# Substitutions in a minibinder against a DsrE family protein

A phenylalanine in a helix near the C-terminus is the landmark of this site on the target, a DsrE family protein from Burkholderiales. The chain continues from that helix through a short loop into a largely hydrophobic strand.

Target sequence: MTASLPPDAAPGSVFFGMMGTPFRSETVTSLFRMVDAALRQGRHVTVWNCGHATGLSQISLCRPPDLFAPDAPAGTTTATLVQALKRRYGDQLEWLVCRYCMEERGNTQQIPEAMVKIPFSFQHYLSAADSAMVLGVKS

Starting binder, 75 residues: SGHIFRGSIKNASRKVVDLLRKLDVDSEIVFENGILHIFLPKRAAEKSKLVNLIMRVLKIGEPYEVEIVITIRRA

Predicted structure:
């Protein structure tokens, strides 16, 4: 823990690029922990989802997990975590999904909190951030 | 034949090092716990070259199924 959390110390924006299969559990958990930590520090956070990572924020992940309790809230999933972060942090978090990657994989029904972008936008968001981390295995 | 099971990790690391050297990119490369960590300063390349560099590094990992994490920081 740092001894100081100065809001005036212009903490830089950060870009996270999820460029492939995120379903190794440590990678997905680490992403959300880093995103949450950056948001808590007051940083603007952009998350770019490409490849299989376009599956993280699909609407189907917000459905109740039990057919016999249809009124029960959805359990915690990657999509509901994105929704919770967007509710708390608003425009401080941008959750972006590559249109071509999602269409190629049939992951086209994204939560309304996600923004669908064309691939040229990747360079824009990466270059605009003060720091970036790109994670991925494309096999 | 005693090193066959580790050749893919060494090959991926060597190819990344060769690419970064060829492009004269100031970098640090650490392989640990199955993850290839690459640290680049933001000033290492023009913005358009940086995206191309990132995509080429990720492509090197594809045939070896090596997880790559690229961190770009201010100098």
């Amino acid at each position: 823990m740092t001894a100081s959390l100065p809001p005036d110390a212009a903490p830089g924006s950060v870009f996270f690029g999820m460029m492939g299969t995120p379903f190794r559990s440590e990678t997905v958990t680490s992403l959300f922990r880093m995103v949450d930590a950056a948001l808590r520090q007051g940083r603007h956070v952009t998350v770019w989802n490409c490849g299989h990572a376009t599956g993280l924020s699909q609407i189907s992940l917000c459905r109740p997990p039990d057919l016999f309790a249809p009124d029960a809230p959805a359990g915690t999933t990657t999509a509901t975590l994105v929704q919770a972060l967007k509710r708390r942090y608003g425009d401080q978090l941008e959750w972006l999904v590559c249109r071509y990657c999602m269409e190629e994989r049939g992951n086209t029904q994204q939560i309304p909190e996600a923004m669908v972008k064309i691939p040229f936008s990747f360079q824009h968001y990466l270059s605009a951030a003060d720091s970036a981390m790109v994670l991925g295995v494309k096999s | 034949s005693g090193h066959i099971f580790r050749g893919s990790i060494k090959n991926a690391s060597r190819k990344v090092v060769d690419l970064l050297r060829k492009l004269d990119v100031d970098s640090e490369i650490v392989f640990e716990n199955g993850i290839l960590h690459i640290f680049l300063p933001k000033r290492a390349a023009e913005k358009s070259k940086l995206v191309n560099l990132i995509m080429r590094v990720l492509k090197i990992g594809e045939p070896y199924e090596v997880e790559i994490v690229i961190t770009i920081r201010r100098a």

All structures and binding outcomes here come from computation, not from laboratory measurement. Each variant is built on and compared with the template, the best design up to that point. The first template is the starting binder, which the model cannot place reliably on the target. Residues belong to the binder unless labelled as the target's.

## V51→A, I54→V and E65→G

Together, V51→A, I54→V and E65→G are predicted to stabilize the complex. A defined interface appears along the binder's second helix. A51 nestles against target F122 and Q123, hydrogen bonding to the latter through its backbone, while V54 meets target L126 and V134. G65, in a loop, makes no lasting contact. Smaller side chains may let the helix sit closer, though no substitution is tested alone. This variant becomes the template.

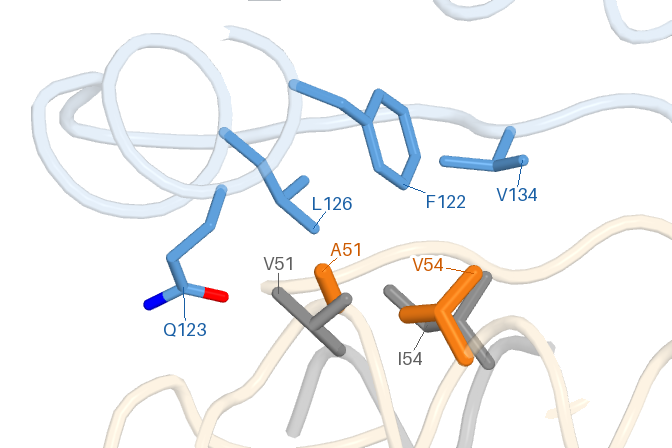
V51→A and I54→V beside target F122, Q123, L126 and V134, with old side chains gray, new ones orange and target residues blue. Here and below, any dashes link polar atoms that lie close in one sampled model; the text counts only contacts that most of the models share.

## E28→K, E32→K, N52→D and K59→E

With E28→K, E32→K, N52→D and K59→E, predicted binding comes out stronger than for the template. The first strand gains positive charge and the second helix gains negative charge. None of these positions engages the target before or after, so contacts do not explain the gain. All four are carried forward.

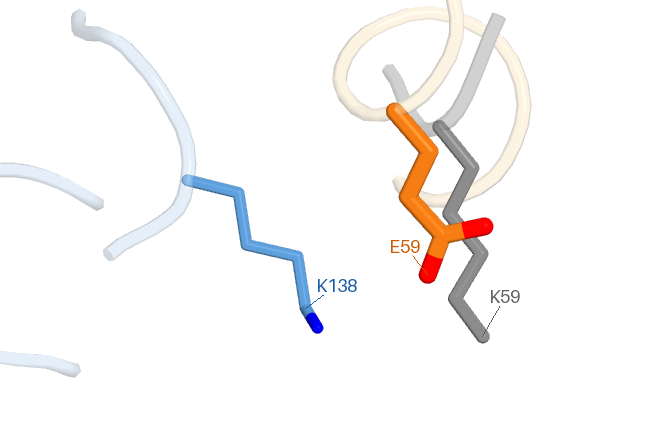
K59→E, shown with target K138.

## K49→R, I72→V and R73→V

Under K49→R, I72→V and R73→V, the interface is expected to weaken. Loop residue K49 rests against target Q123, which arginine only grazes. In the third strand, V72 keeps the backbone hydrogen bond to target A132 but loses isoleucine's packing there, and V73 gives up faint contacts with target D130 and S131. These small losses may add up. The template stays.

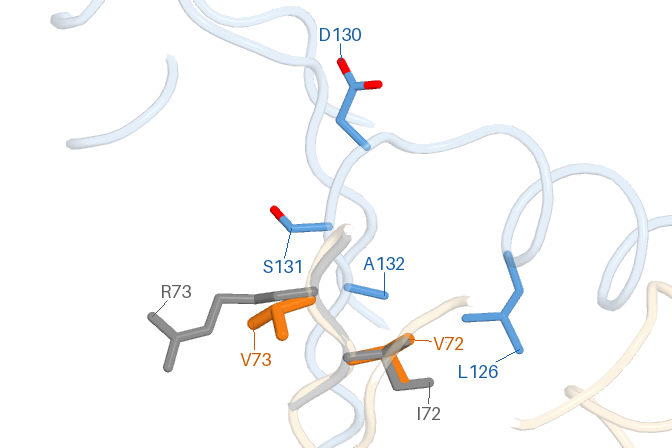
I72→V and R73→V near target L126, D130, S131 and A132.

## A51→H, E59→Q and E67→W

The variant carrying A51→H, E59→Q and E67→W is predicted to bind far less tightly than the template. It no longer docks in a reliable position. Histidine may be too large for alanine's place against target F122 and Q123. Tryptophan replaces a loop glutamate that hydrogen bonds to target T27 and lies against target V137, while E59 has no contact to lose. The variant is dropped.

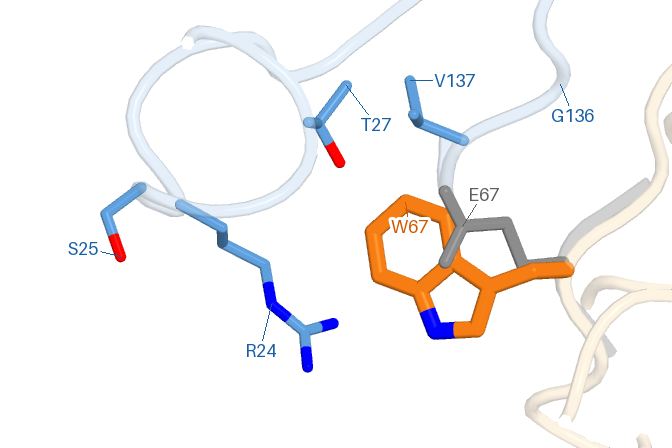
E67→W among target R24, S25, T27, G136 and V137.

## K42→A and V54→A

The complex with K42→A and V54→A is modelled as less tight than the template's. Loop residue K42 hydrogen bonds to the backbone of target S127 and A129, which a methyl group cannot do. A54 hardly reaches target V134, where valine makes hydrophobic contact. L50 also leaves target L126, and R74 loses its salt bridge to target D130. New contacts from K47 and L58 apparently do not compensate, and the template stands.

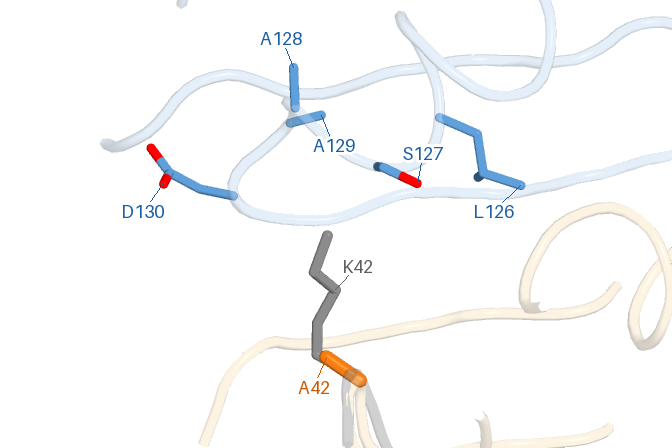
K42→A beside the target stretch from L126 to D130.

## F5→R, N33→D and L40→F

The computed effect of F5→R, N33→D and L40→F is to stabilize the complex. These positions, in the first helix, a loop and the second strand, stay off the target. Elsewhere K47 settles against target S127, while A51's hydrogen bond and R74's salt bridge disappear. Those shifts offer no clear explanation. This is the new template.

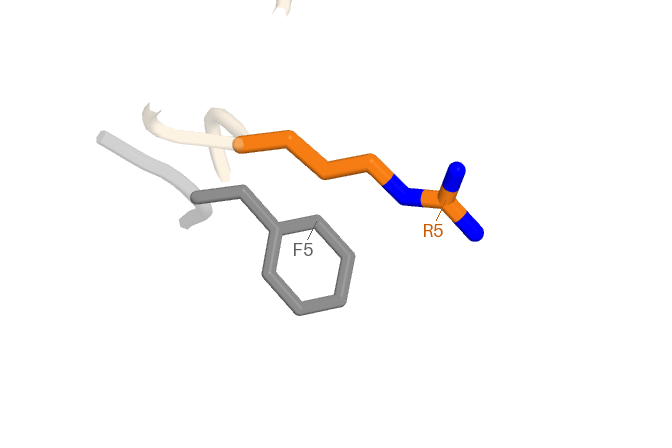
F5→R, with no target residue near enough to show.

## A51→V, E62→D and V69→A

With A51→V, E62→D and V69→A, predicted binding comes out far weaker. V51 touches target Q123 and L126 instead of F122 and Q123, and M55 also loses target F122, suggesting that the branched side chain displaces the helix. In the third strand, A69 gives up valine's hydrophobic packing with target M133 and L135. Position 62 skims target K138 either way. R74 regains its salt bridge, but the variant is set aside.

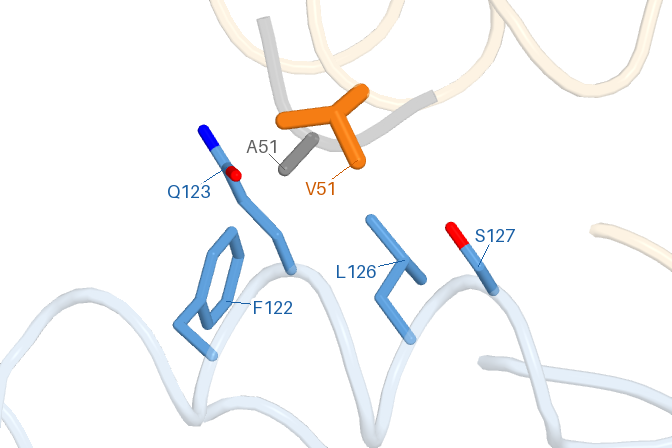
A51→V against target F122, Q123, L126 and S127.

## K42→I, L58→A and R74→M

Under K42→I, L58→A and R74→M, the modelled interface becomes much weaker. Isoleucine cannot supply lysine's hydrogen bonds to target S127 and A129. On the second helix, A58 loses leucine's contact with target M19 and only brushes target V137. Near the binder's C-terminus, M74 still lies against target D130 but lacks arginine's hydrogen bond to the backbone of target A10. Any of these losses could contribute, and nothing is kept.

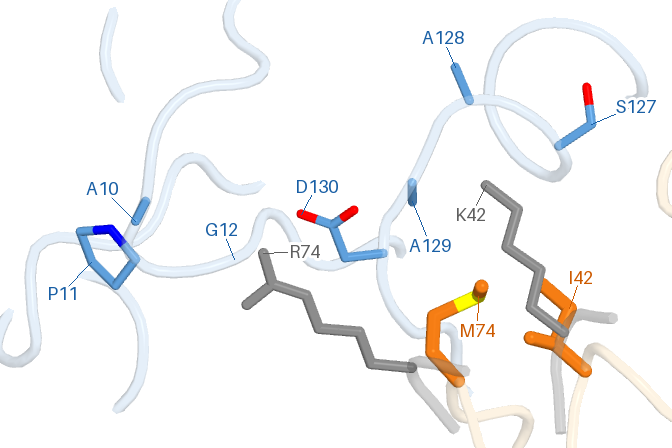
R74→M and K42→I with target A10, S127, A129 and D130.

## V66→H, I72→V and R74→Q

The V66→H, I72→V and R74→Q variant is expected to bind far less tightly than the template. V72 again keeps its backbone bond to target A132 without the packing. Glutamine, shorter than arginine and uncharged, loses the bond to target A10 and scarcely reaches target D130. Loop position 66 remains marginal to target V137, but neighbouring E67 loses its contact there. The template is retained.

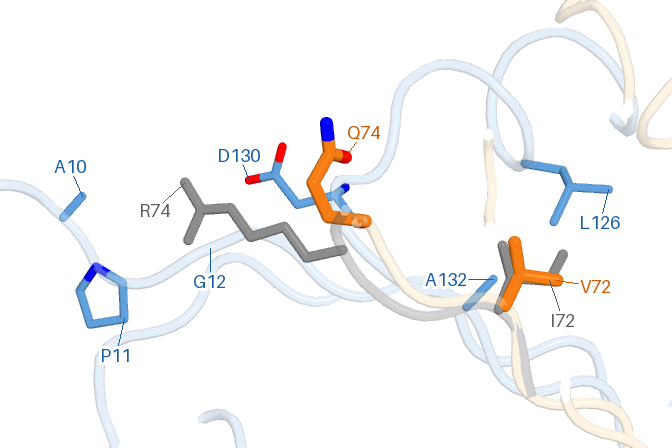
R74→Q and I72→V near target A10, L126, D130 and A132.

## E67→W, I70→L and R74→L

The complex with E67→W, I70→L and R74→L is predicted to be far less tight than the template's. Yet W67 spreads across target T27, G136 and V137, and L70 adds packing to its backbone bond with target V134. L74 exchanges the bond to target A10 for a backbone bond with target D130. On the helix, V54 loses target L126, although K47 and A51 gain bonds to target Q123. Added contacts evidently need not mean a better fit. The variant is discarded.

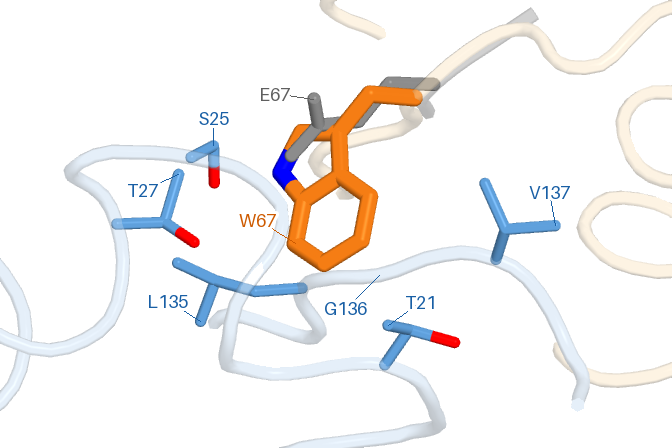
E67→W with target T27, L135, G136 and V137.

## G7→E and I29→V

G7→E and I29→V are computed to stabilize the complex. Neither position, in the first helix and first strand respectively, holds a contact with the target before or after. Glutamate suits a helix better than glycine, so an effect on the binder's own fold is possible but unproven. Both enter the template.

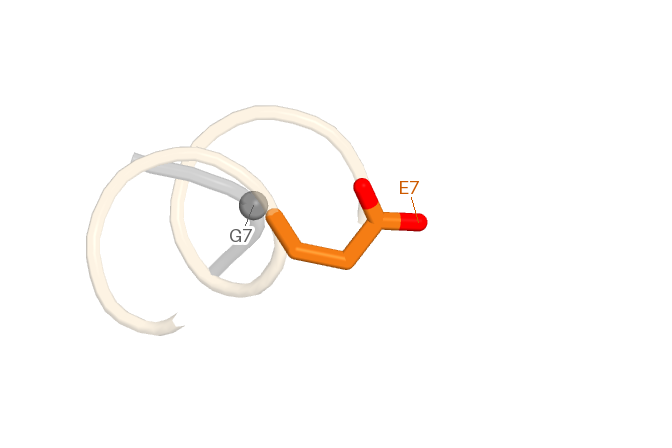
G7→E, with no target residue within drawing range.

## A51→V and G65→E

With A51→V and G65→E, which restore two starting residues, predicted binding comes out far weaker. V51 touches target F122 and Q123 but lacks the backbone hydrogen bond that A51 makes in the current template. E65 leans on target F23, which glycine hardly reaches. M55 loses target F122, as in the earlier A51→V variant, which points to crowding at position 51 without clearing E65. The template keeps A51 and G65.

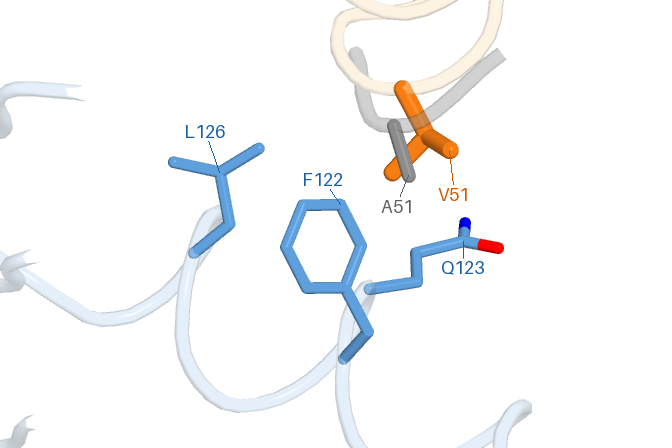
A51→V beside target F122, Q123 and L126.

## K42→R, S48→F, V66→Y and R74→E

Under K42→R, S48→F, V66→Y and R74→E, the interface is predicted to weaken. R42 preserves the hydrogen bonds to target S127 and A129, but E74 puts a negative charge beside target D130, where repulsion is likely. Loop residue F48 loses serine's faint contact with target Q123, and Y66 only skirts target V137 and K138. L50 gains a bond to target Q123, while K47 leaves target S127 and M55 leaves target M19 and F122. None of the four is adopted.

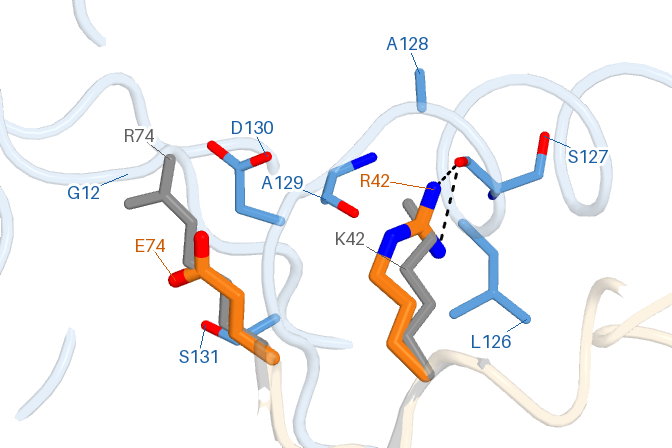
K42→R and R74→E around target S127, A129 and D130.

## S8→N, K22→R and E46→K

The S8→N, K22→R and E46→K variant is modelled as binding about as tightly as the template. The two first-helix substitutions are conservative, and the third reverses a loop charge. None of the positions has a persistent target contact in either form, which fits the outcome. The template is unchanged.

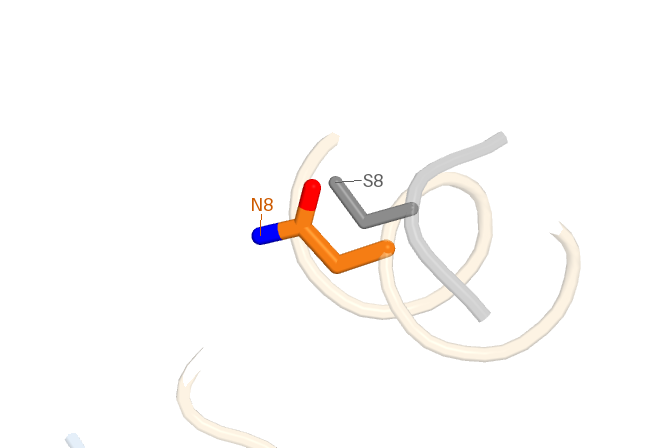
S8→N, with no target residue close enough to appear.

## K22→R, P41→L and A75→N

The complex with K22→R, P41→L and A75→N is predicted to be tighter than the template's. None of the three engages the target, although L41, in the second strand, adjoins K42, and terminal N75 follows R74. K49 gains contact with target Q123 as K47 loses target S127. K22→R also appears in the preceding neutral variant, hinting that the other two matter more, but the contacts leave the cause open. All three are carried forward.

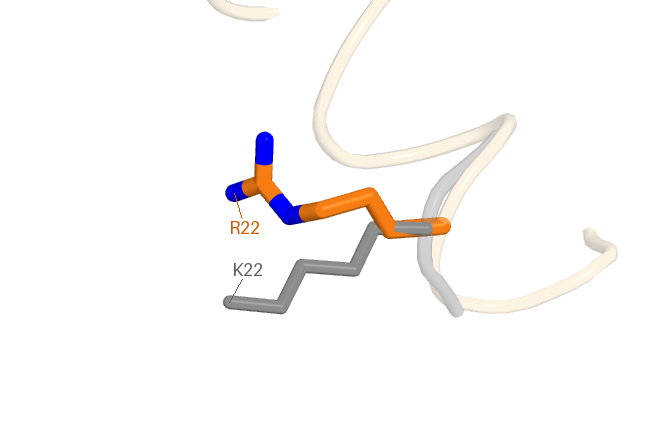
K22→R, with no target residue near enough to draw.

## V54→I, L58→A, E67→M and T71→L

The combination of V54→I, L58→A, E67→M and T71→L is predicted to destabilize the complex greatly. I54 keeps valine's partners, target L126 and V134, but A58 again loses target M19. M67 lies against target T27 without glutamate's hydrogen bond. In the third strand, L71 gains packing with target M133. Meanwhile K49, M55 and V69 lose target Q123, F122 and L135 respectively, suggesting a poorer fit across the site. The template stays.

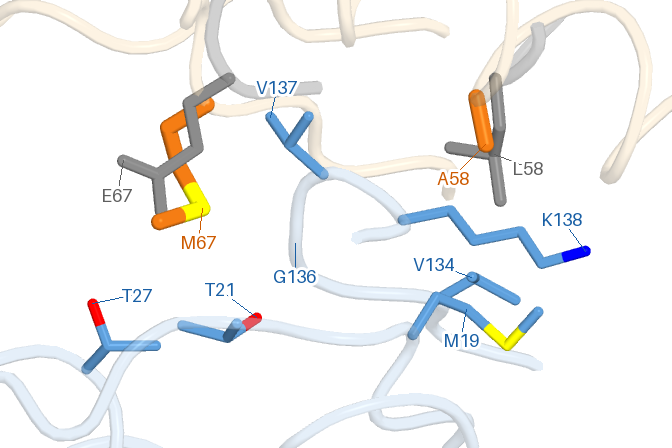
E67→M and L58→A with target M19, T27, G136, V137 and K138.

## E46→K and K49→E

With E46→K and K49→E, predicted binding comes out about equal to the template's. Position 46 stays off the target. E49 gives up lysine's contact with target Q123, and A51 loses its hydrogen bond there, while K47 gains packing and a backbone bond with target S127. This loop seems able to trade one contact for another. The swap is not kept.

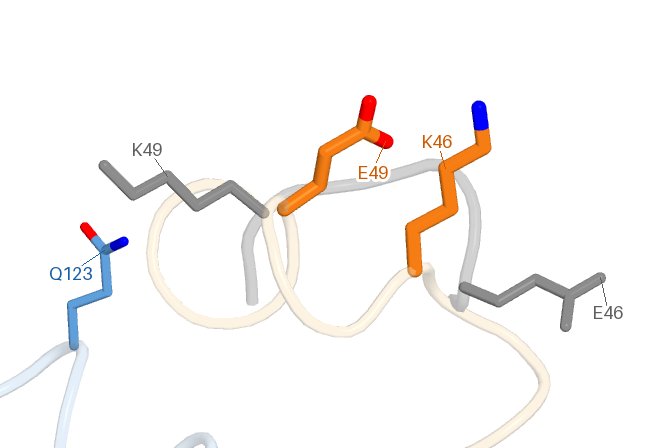
K49→E and E46→K, shown with target Q123.

## I68→D, V69→Y and R73→K

Under I68→D, V69→Y and R73→K, the interface is expected to become far weaker. The model finds no dependable binding position. In the template, I68 pairs its backbone with target G136 and V69 fits against target M133 and L135, while R73 is peripheral. Aspartate is a poor strand former and tyrosine is much bulkier than valine, so either could disrupt the pairing. The variant is dropped.

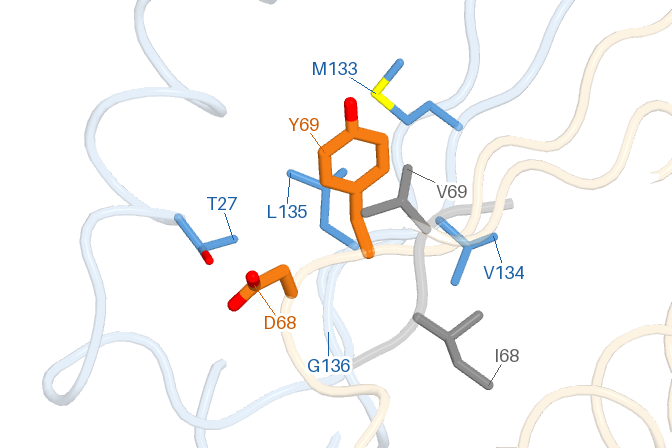
V69→Y and I68→D along target M133 to G136, with target T27.

## The resulting design

The best design overall is the template established by K22→R, P41→L and A75→N. It has a confidently modelled interface and is predicted to bind far better than the starting binder.

Final sequence: SGHIRRESIKNASRKVVDLLRRLDVDSKVVFKDGILHIFFLKRAAEKSKLADLVMRVLEIGEPYGVEIVITIRRN

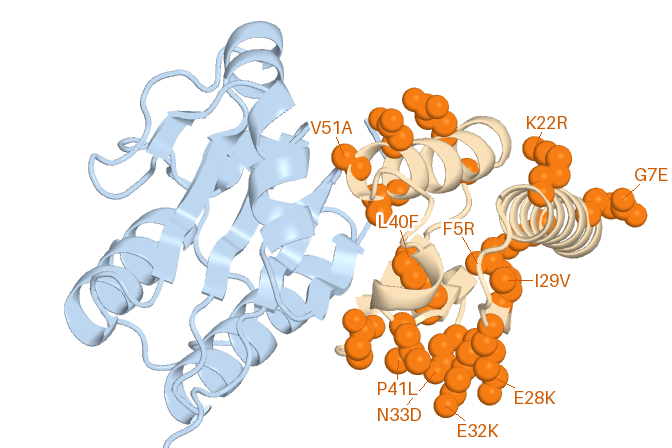
The whole final complex, with the target pale blue, the binder pale orange and side chains that differ from the start as orange spheres.

## What the target wants from a binder

The predictions favor a binder that pairs a strand with the target's strand and lays a helix alongside. Backbone hydrogen bonds join I68, I70 and I72 to target G136, V134 and A132. Branched hydrophobic side chains suit this strand, with V69 against target M133 and L135 and I72 against target A132.

On the helix, the favored pattern is a small alanine at 51 facing target F122 and Q123, and a medium-sized valine at 54 against target L126 and V134. Longer hydrophobic residues surround them: L50 meets target L126 and S127, M55 meets target M19 and F122, and L58 meets target M19.

At the edges, the predictions favor polar side chains: a hydrogen bond donor such as K42 for the backbone of target S127 and A129, glutamate at 67 for target T27, and arginine at 74 beside target D130.

They disfavor enlarging position 51, trimming 54, 58, 69 or 72, putting aspartate at 68 or tyrosine at 69, and replacing K42, E67 or R74 with hydrophobic residues. An acid next to target D130 is also best avoided. Because substitutions always come in groups, each preference is an inference, and several predicted gains arise at positions that make no direct contact with the target.